# Mutating an antibody against Gamasina adenine phosphoribosyltransferase

The target is adenine phosphoribosyltransferase from Gamasina.

Target sequence: MDRVKGLIESYTDFPKKGVQFRDIMPVFRDPEAYTSLLVALQNRISALAPDCAGLVGTESRGFMLAAPLAIRMKLPFIPLRKPGKLPGHVFQKSFEKEYGKDTLEVQAAAIEKGKRYVILDDLLATGGTLKAACDIIKDCEAMIFLLKACCRPPGFPLKFCPDSLPQRGRQEKIILNK

Starting antibody Fv, numbered sequentially along each chain: VH: QVQLQESGPGLVKPSETLSLTCTVSGGSISSSVIYWGWIRQPPGKGLEWIGSIFYSGTTKYNPSLKSRVTISVDTSKNQFSLKMNSMTAADTAVYYCARTEYNLEDDDDDDLLTAREYWGQGTLVTVSS VL: QSALTQPPSVSGAPGQRVAISCTGSSANIEAGQEFHWYQQLPRTAPKLLIYGNSNRPSGVPDRFSGSQSGTSASLVITGLQPEDEADYFCQSRLFPPSHKVFGTGTKVTVL

Modelled complex:
């Protein structure tokens, strides 16, 4: 993880004045750092969502996490894409962004009812994008666990951020209440 | 305090089915993720994971044992069970049940993943004629 | 045939440092896989000693430390004490499917 931390760069006033942008793309150009990030995500998913049935990635930096991780974990990879890019029956969810609305889509055939999916995104995803991703999977009558790579405290530039509304097994009948 | 206790027969004949039950007492629902597992240890030898059942009802099994093993849970009795078919002398071991708890502590600045694990005392199962 | 190999035994005098290796096969264990460690005192159930490579559960003394590199892990006991005489097992996961595997076990003898 120290190698990953050392590759994160900061840009002042990008894409707009007053923004301090954190760039994770150098990690993806360093195969050793990239592998370390994927292993950390794999370990976290194995601990927190052992019943995961598939990995969902948001277009397009979410793909860079979810797709290679799906190969490593031997799980389905399921892309969430912008409108008009997925064939067949799709579920859609619209959300607000800075200059209007946008929409995400998932193929209905890719999501099994009653199964848990882990949604992966990078640290640049907006709250609206992540909420829309969670909502579209819930609309397919599936369960979610949101895992976001975060660049936060000084000791760890990448930290796993839980969704503000985790859909964990607290409601599962296997959990003992006594 | 969570406590686990294995129960079942100490002697099983070859080719028969082993049936063990783990009874759980105590505990808190504050934990984020809970795993229920069976592990065995032949006398004087190492540990072998048999399988686990997760809070969703999903099961995972050791691939070398999967064809013979079923793990189930009865939440009304606070119990989970192991069935293992076609027992042989090689299956003689101490059988443990275990509960693993993961918590993701989301304090102001950090995600802190903590783990606790509880084991039963174990029950010796001998496979003999 | 074990995916995780440990030395059968290590020994040390009280106050000494001992290290236990857990060597994974690169064919079976992916680089960077998390390792956990268990202590088993005589005639007792195993106890989780280290989780997530280097984290100590509450109540585990800081003389126990874990580390991971590539497909292998190490448990270090500093300031060895008589009560540390036990069997120690590493544990990791294999894919696919995701399943737990224990190391071959190491007996620590305090001289």
């Amino acid at each position: 993880m120290d190698r990953v931390k050392g590759l994160i760069e900061s840009y002042t006033d990008f894409p707009k004045k007053g923004v301090q942008f954190r760039d994770i793309m150098p990690v993806f150009r360093d195969p050793e750092a990239y592998t370390s990030l994927l292993v950390a995500l794999q370990n976290r998913i194995s601990a927190l969502a052992p019943d995961c049935a598939g990995l969902v990635g948001t277009e397009s930096r979410g793909f860079m996490l979810a797709a290679p991780l799906a190969i490593r974990m031997k799980l389905p990879f399921i892309p969430l894409r912008k409108p008009g890019k997925l064939p067949g029956h799709v579920f859609q969810k619209s959300f607000e962004k800075e200059y209007g609305k946008d929409t995400l889509e998932v193929q209905a055939a890719a999501i099994e009812k009653g199964k848990r999916y882990v949604i992966l995104d990078d640290l640049l995803a907006t709250g609206g994008t992540l909420k829309a991703a969670c909502d579209i999977i819930k609309d397919c009558e599936a369960m979610i666990f949101l895992l976001k790579a975060c660049c936060r405290p000084p000791g760890f530039p990448l930290k796993f951020c839980p969704d503000s509304l985790p859909q964990r097994g607290r409601q599962e009948k296997i959990i003992l209440n006594k | 305090q969570v406590q686990l206790q294995e129960s079942g027969p100490g002697l099983v004949k070859p080719s028969e089915t082993l049936s063990l039950t783990c009874t759980v007492s105590g505990g808190s629902i504050s934990s984020s993720v809970i795993y229920w597992g069976w592990i065995r240890q032949p006398p004087g030898k190492g540990l072998e994971w048999i399988g686990s059942i997760f809070y969703s009802g999903t099961t995972k099994y050791n691939p070398s044992l999967k064809s013979r093993v079923t793990i189930s849970v009865d939440t009304s009795k606070n119990q989970f069970s192991l069935k293992m078919n076609s027992m042989t002398a090689a299956d003689t071991a101490v059988y443990y049940c275990a509960r693993t708890e993961y918590n993701l502590e989301d304090d102001d600045d950090d995600d802190l993943l903590t783990a606790r694990e509880y084991w039963g005392q174990g029950t010796l199962v001998t496979v003999s004629s | 045939q074990s995916a995780l190999t440990q030395p059968p035994s290590v020994s040390g005098a009280p106050g000494q440092r001992v290290a236990i290796s857990c060597t994974g096969s690169s064919a079976n264990i992916e680089a960077g896989q998390e390792f956990h460690w268990y202590q088993q005192l005589p005639r007792t159930a195993p106890k989780l000693l280290i989780y997530g490579n280097s984290n100590r559960p509450s109540g585990v003394p800081d003389r126990f430390s874990g580390s991971q590199s590539g497909t292998s892990a190490s448990l270090v006991i500093t300031g060895l004490q008589p009560e540390d005489e036990a069997d120690y097992f590493c544990q990791s996961r294999l894919f696919p499917p995701s399943h737990k595997v224990f190391g071959t076990g190491t007996k620590v003898t305090v001289l």

All structures and binding effects here are predicted by computer rather than measured at the bench.

## Round 1

Scoring of heavy-chain leucine 104 to isoleucine places it level with the starting design, our baseline, in predicted binding. Leu104, in CDR-H3, packs against target Pro162, whereas isoleucine only grazes target Leu48 in a shifted pose. Rearranging this hydrophobic side chain brings no apparent advantage, so leucine stays.

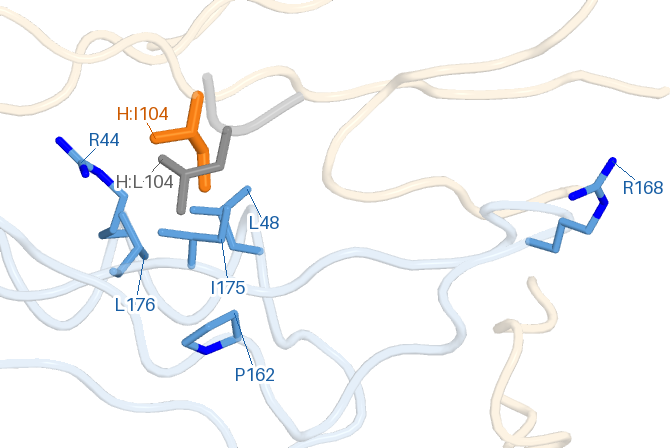
Heavy-chain leucine 104 to isoleucine near target Leu48 and Pro162, with the old side chain gray, the new one orange and target residues blue. Each close-up shows one of several predicted models, with close polar atoms joined by dashes; the text counts only contacts that most of the models share.

## Round 2

Against the baseline, heavy-chain tyrosine 55 to glutamate is predicted to win on binding. In CDR-H2, Tyr55 hydrogen-bonds to the target's Leu48 backbone and rests against Arg116, Gly169 and Ile175. Glutamate instead lies against target Lys173 and makes a backbone-to-backbone hydrogen bond with Ile174.

An acid beside a lysine is a plausible gain, apparently outweighing the loss of heavy-chain Tyr35's bond to the target's Ala47 backbone. Glu55 joins the baseline.

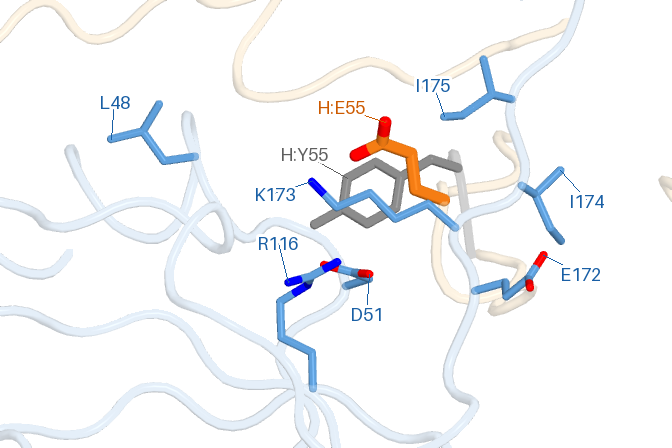
Heavy-chain tyrosine 55 to glutamate, with target Leu48, Arg116, Lys173 and Ile174.

## Round 3

Given heavy-chain glycine 27 to asparagine and tyrosine 35 to leucine, the antibody is predicted to bind far worse. In the baseline's CDR-H1, Gly27 brushes target Asn177 and Tyr35 packs against Pro50. The variant has no reliable pose, so we cannot read its contacts or divide the blame. Neither mutation is kept.

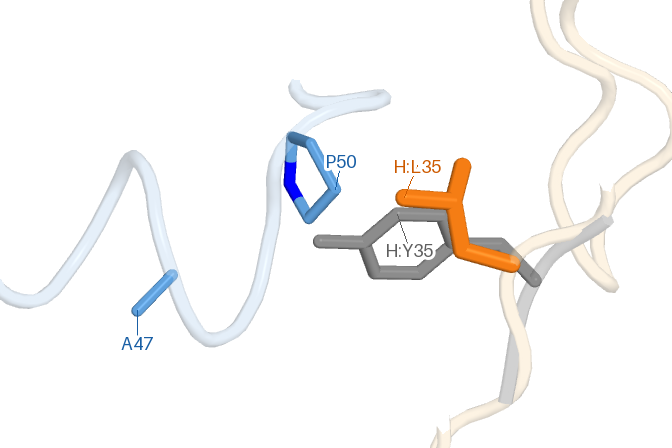
Heavy-chain tyrosine 35 to leucine near target Ala47 and Pro50, with the variant overlaid on the earlier pose.

## Round 4

Heavy-chain glycine 27 to serine with leucine 113 to threonine scores about level with the baseline in predicted binding. Ser27 makes no lasting target contact. In CDR-H3, Thr113 trades leucine's packing against target Arg44 and Leu48 for a hydrogen bond to Arg44. The pose shifts, and light-chain Phe95 leaves target Met73. The polar gain may offset the lost packing, and the baseline stands.

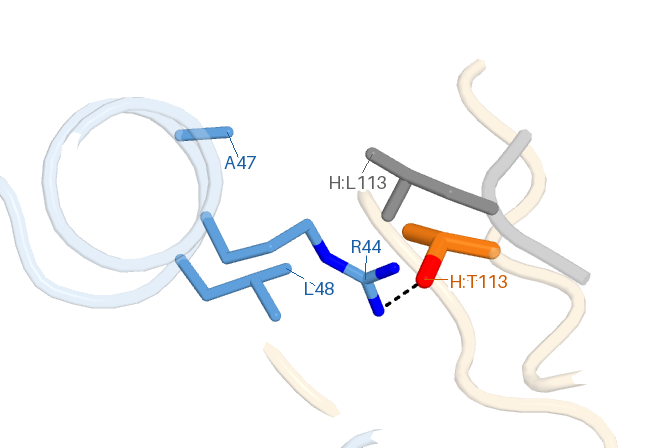
Heavy-chain leucine 113 to threonine, with target Arg44, Ala47 and Leu48.

## Round 5

Against the baseline, heavy-chain tryptophan 36 to tyrosine with light-chain glutamate 34 to aspartate comes out ahead in predicted binding. Tyr36 keeps tryptophan's packing against target Leu176 and adds a hydrogen bond to its backbone. Asp34, in CDR-L1, keeps glutamate's packing against target Asn43 and adds hydrogen bonds through both backbone and side chain.

Elsewhere, light-chain Glu30 gains a hydrogen bond to target Gln42, while light-chain Phe95 loses Met73. Both smaller side chains seem to place polar groups well, though their contributions cannot be separated. Both are carried forward.

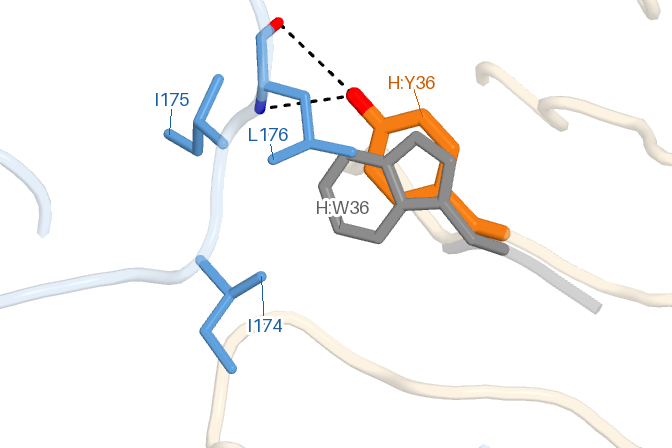
Heavy-chain tryptophan 36 to tyrosine, with target Ile174, Ile175 and Leu176.

## Round 6

With light-chain glutamate 30 to glycine and phenylalanine 95 to leucine, the antibody is predicted to bind better. Glycine gives up a hydrogen bond to target Gln42 and a salt bridge with Arg72, but neighboring light-chain Ala31 gains a backbone hydrogen bond to Arg72. In CDR-L3, Leu95 packs against target Met73 and Lys74, where phenylalanine lay against Gln42.

Light-chain Pro96 also reaches target Leu75, and heavy-chain Gly26 bonds to Asn177, while heavy-chain Leu104 leaves Leu48. The smaller residues may let the loops settle closer, which could repay a lost salt bridge. The pair enters the baseline.

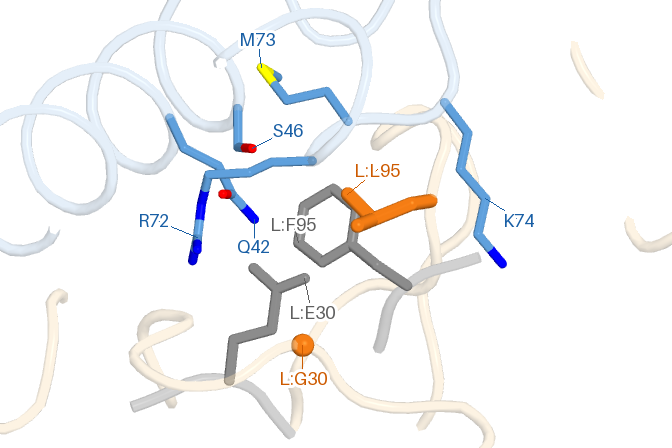
Light-chain phenylalanine 95 to leucine and glutamate 30 to glycine, with target Gln42, Arg72, Met73 and Lys74.

## Round 7

Scoring puts heavy-chain lysine 60 to leucine with light-chain arginine 93 to serine below the baseline in predicted binding. Leu60 gains packing against target Asp51, where lysine had no steady contact. Ser93, however, loses arginine's hydrogen bond to the target's Ser46 backbone and its packing against Ser46 and Pro50.

Light-chain Pro96 and Pro97 also lose target Lys74 and Pro50, respectively. Serine may simply be too short, although it is not tested alone. Both mutations are dropped.

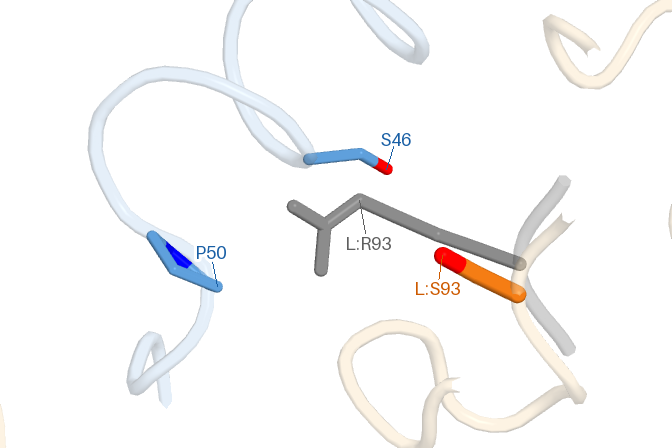
Light-chain arginine 93 to serine, with target Ser46 and Pro50.

## Round 8

Against the baseline, heavy-chain tyrosine 35 to tryptophan with aspartate 108 to glutamate is expected to lose heavily on binding. Neither acid at 108 holds a target contact. Tyr35 by now bonds to the target's Ala47 backbone again and packs against Pro50, and tryptophan does the same.

Yet the pose shifts, and heavy-chain Val24, Gly26 and Ile29 lose target Leu176, Asn177 and Lys178. The larger ring may be displacing the antibody. The baseline is unchanged.

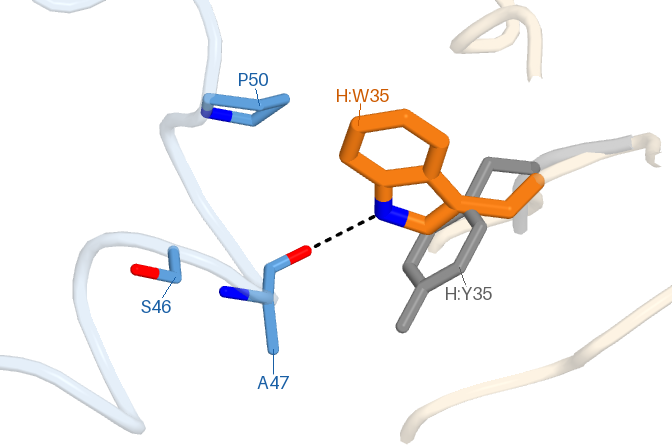
Heavy-chain tyrosine 35 to tryptophan near target Ser46, Ala47 and Pro50, with the old binder overlaid on the new pose.

## Round 9

If the antibody is given heavy-chain tyrosine 35 to isoleucine and aspartate 110 to leucine, it is predicted to bind far worse. Ile35 hardly reaches target Ala47 and Pro50, and light-chain Pro97 and Ser98 lose Pro50 too. Leu110 exchanges a salt bridge with target Lys5 for packing against Met1 and Phe156. New hydrophobic contact apparently fails to compensate, but either mutation could be responsible. Neither is kept.

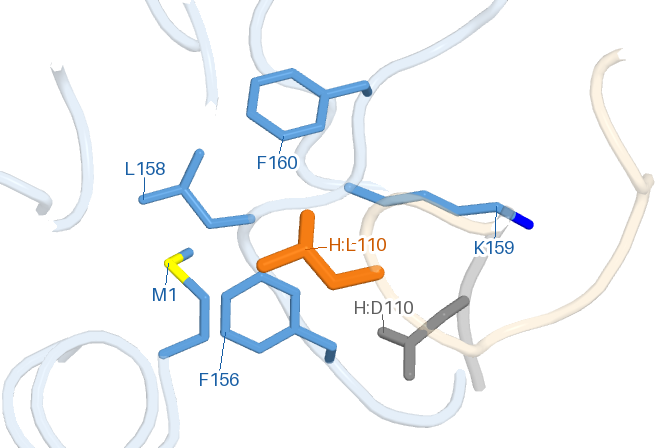
Heavy-chain aspartate 110 to leucine near target Met1 and Phe156, with the old binder overlaid on the new pose.

## Round 10

Heavy-chain tyrosine 35 to tryptophan, alone, scores far below the baseline in predicted binding. Again the contacts with target Ala47 and Pro50 survive, the pose shifts, and the same contacts with Leu176 through Lys178 disappear as in round 8. Gains elsewhere, including a salt bridge from heavy-chain Asp110 to target Arg44, do not rescue it.

Tryptophan is therefore enough to cause the drop. Since the leucine and isoleucine variants also fare badly, this site may need tyrosine's particular size and hydrogen-bonding reach. Tyr35 stays.

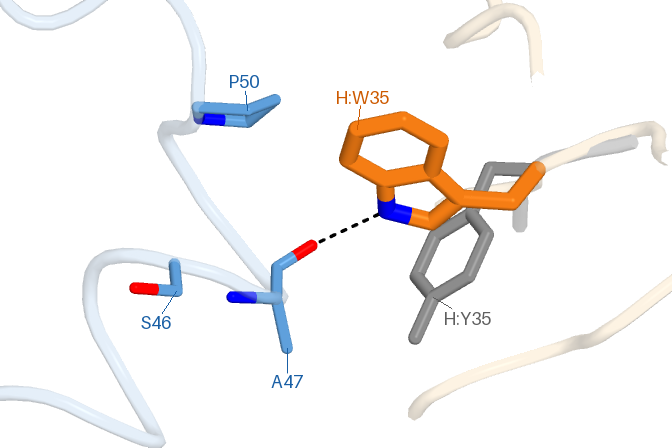
Heavy-chain tyrosine 35 to tryptophan alone, near target Ala47 and Pro50, with the old binder overlaid on the new pose.

## Round 11

Against the baseline, heavy-chain glycine 27 to aspartate roughly ties on predicted binding. Glycine only skims target Asn177, and aspartate finds no steady partner. Heavy-chain Val24 and Leu104 gain packing against target Asn177 and Pro162, while heavy-chain Ile29 loses Lys178. Position 27 seems peripheral, and glycine is retained.

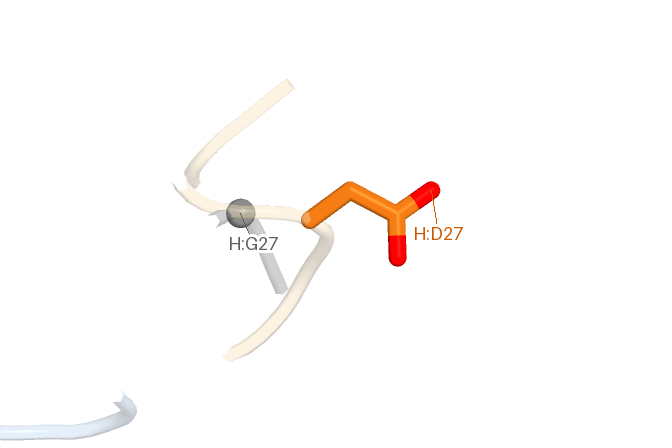
Heavy-chain glycine 27 to aspartate, with no target residue close enough to draw.

## Round 12

Given light-chain proline 96 to glutamate, the antibody is expected to bind far worse. Pro96 packs against target Lys74 and Leu75, and the variant yields no trustworthy pose. Proline restricts the backbone, so it may hold CDR-L3 in shape as well as supplying a nonpolar surface. A nearby lysine is no guarantee that an acid will help. Proline stays.

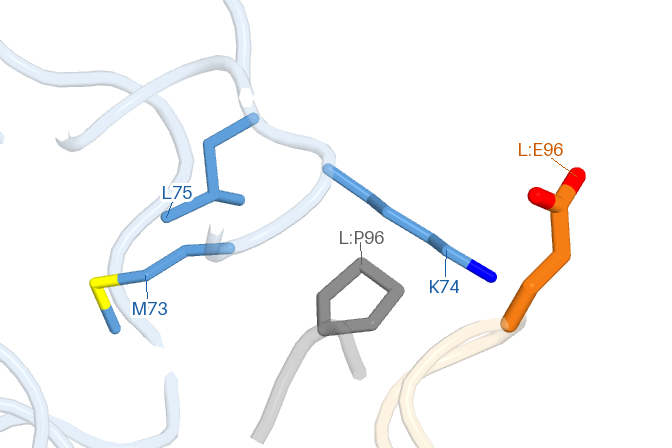
Light-chain proline 96 to glutamate near target Met73, Lys74 and Leu75, with the variant overlaid on the earlier pose.

## Round 13

Predicted binding for heavy-chain isoleucine 29 to valine with serine 32 to alanine is about level with the baseline. The shorter valine loses packing against target Ile175 and Lys178, while alanine, like serine, only grazes Lys173. These CDR-H1 contacts appear to matter little, and the baseline stands.

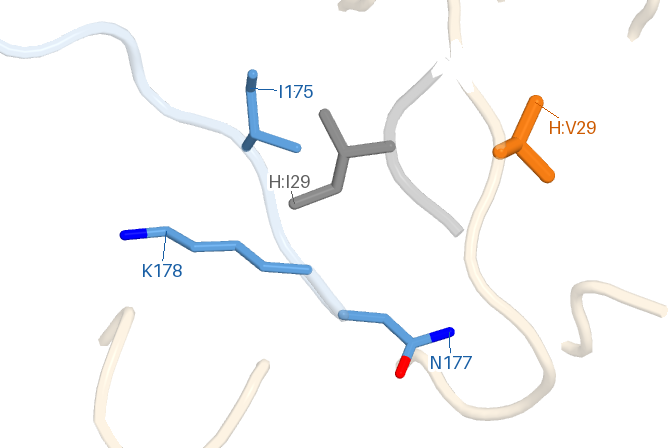
Heavy-chain isoleucine 29 to valine, with target Ile175, Asn177 and Lys178.

## Round 14

Against the baseline, heavy-chain phenylalanine 54 to leucine with aspartate 108 to phenylalanine is predicted to lose on binding. Leu54 still packs against target Pro50 and Asp51, and position 108 still has no steady contact. Farther away, heavy-chain Tyr102 loses target Leu48, and light-chain Pro96 loses Lys74 and Leu75. The mutated residues' own contacts do not explain the drop. Both mutations are discarded.

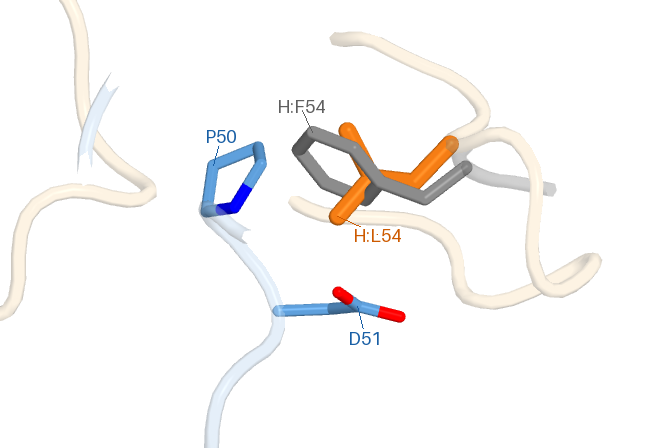
Heavy-chain phenylalanine 54 to leucine, with target Pro50 and Asp51.

## Round 15

With light-chain proline 97 to tryptophan, the antibody is predicted to bind worse. Proline nestles against target Ser46, Pro50 and Met73, but tryptophan keeps only Met73. Light-chain Pro96 loses target Leu75, and light-chain Ser98 loses its backbone hydrogen bond with Pro50. The bulky ring probably disturbs a snugly fitted loop, so proline remains.

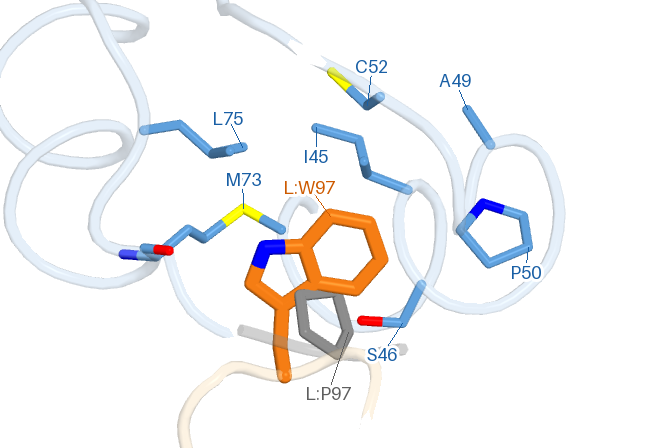
Light-chain proline 97 to tryptophan near target Ser46, Pro50 and Met73, with the old binder overlaid on the new pose.

## Round 16

Scoring of heavy-chain leucine 104 to isoleucine, now on the current baseline, again predicts about equal binding. Leucine here packs against target Phe160, and isoleucine against Leu48. One hydrophobic contact seems as good as the other, and leucine stays.

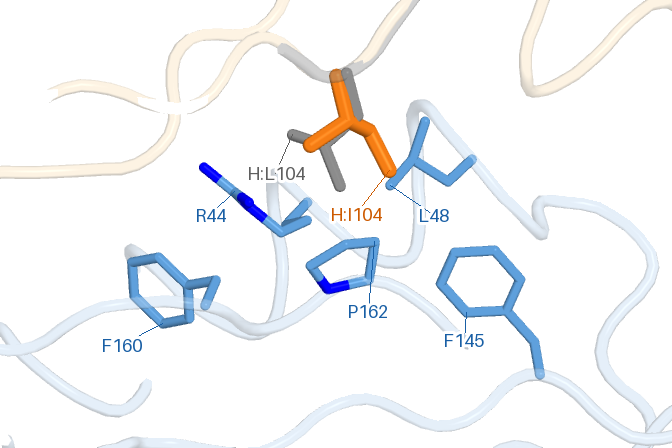
Heavy-chain leucine 104 to isoleucine, with target Leu48, Phe160 and Pro162.

## The final design

The best design is the baseline from round 6, carrying heavy-chain Tyr36 and Glu55 and light-chain Gly30, Asp34 and Leu95. It is predicted to bind far better than the start, with moderate confidence in the modelled interface.

Final sequence: VH: QVQLQESGPGLVKPSETLSLTCTVSGGSISSSVIYYGWIRQPPGKGLEWIGSIFESGTTKYNPSLKSRVTISVDTSKNQFSLKMNSMTAADTAVYYCARTEYNLEDDDDDDLLTAREYWGQGTLVTVSS VL: QSALTQPPSVSGAPGQRVAISCTGSSANIGAGQDFHWYQQLPRTAPKLLIYGNSNRPSGVPDRFSGSQSGTSASLVITGLQPEDEADYFCQSRLLPPSHKVFGTGTKVTVL

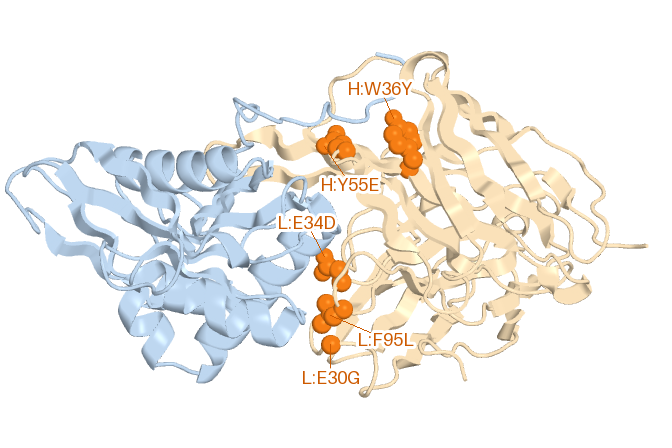
The final complex, with the target pale blue, the binder pale orange and the side chains that differ from the start as orange spheres.

## What this target wants from a binder

Around target Ser46 through Asp51, the predictions favor close packing with hydrogen bonds to the backbone. Heavy-chain Tyr35 is the best-supported choice here. Light-chain Arg93 and heavy-chain Phe54 also look worth keeping, though each is changed only in a pair.

Along the target's tail, they favor an acid at heavy-chain 55, which forms a salt bridge with Lys173 in the final model, and tyrosine at heavy-chain 36 against Leu176. On the light chain, they favor short, polar Asp34 at target Asn43, and compact Leu95, Pro96 and Pro97 against Met73 through Leu75, with glycine at 30. The evidence for Tyr36, Asp34, Leu95 and Gly30 comes from paired mutations.

The predictions argue against replacing heavy-chain Tyr35 with a larger ring or an aliphatic residue, and against glutamate at light-chain 96 or tryptophan at 97. The conservative changes at heavy-chain 29, 32 and 104, like serine or aspartate at 27, offer no predicted gain.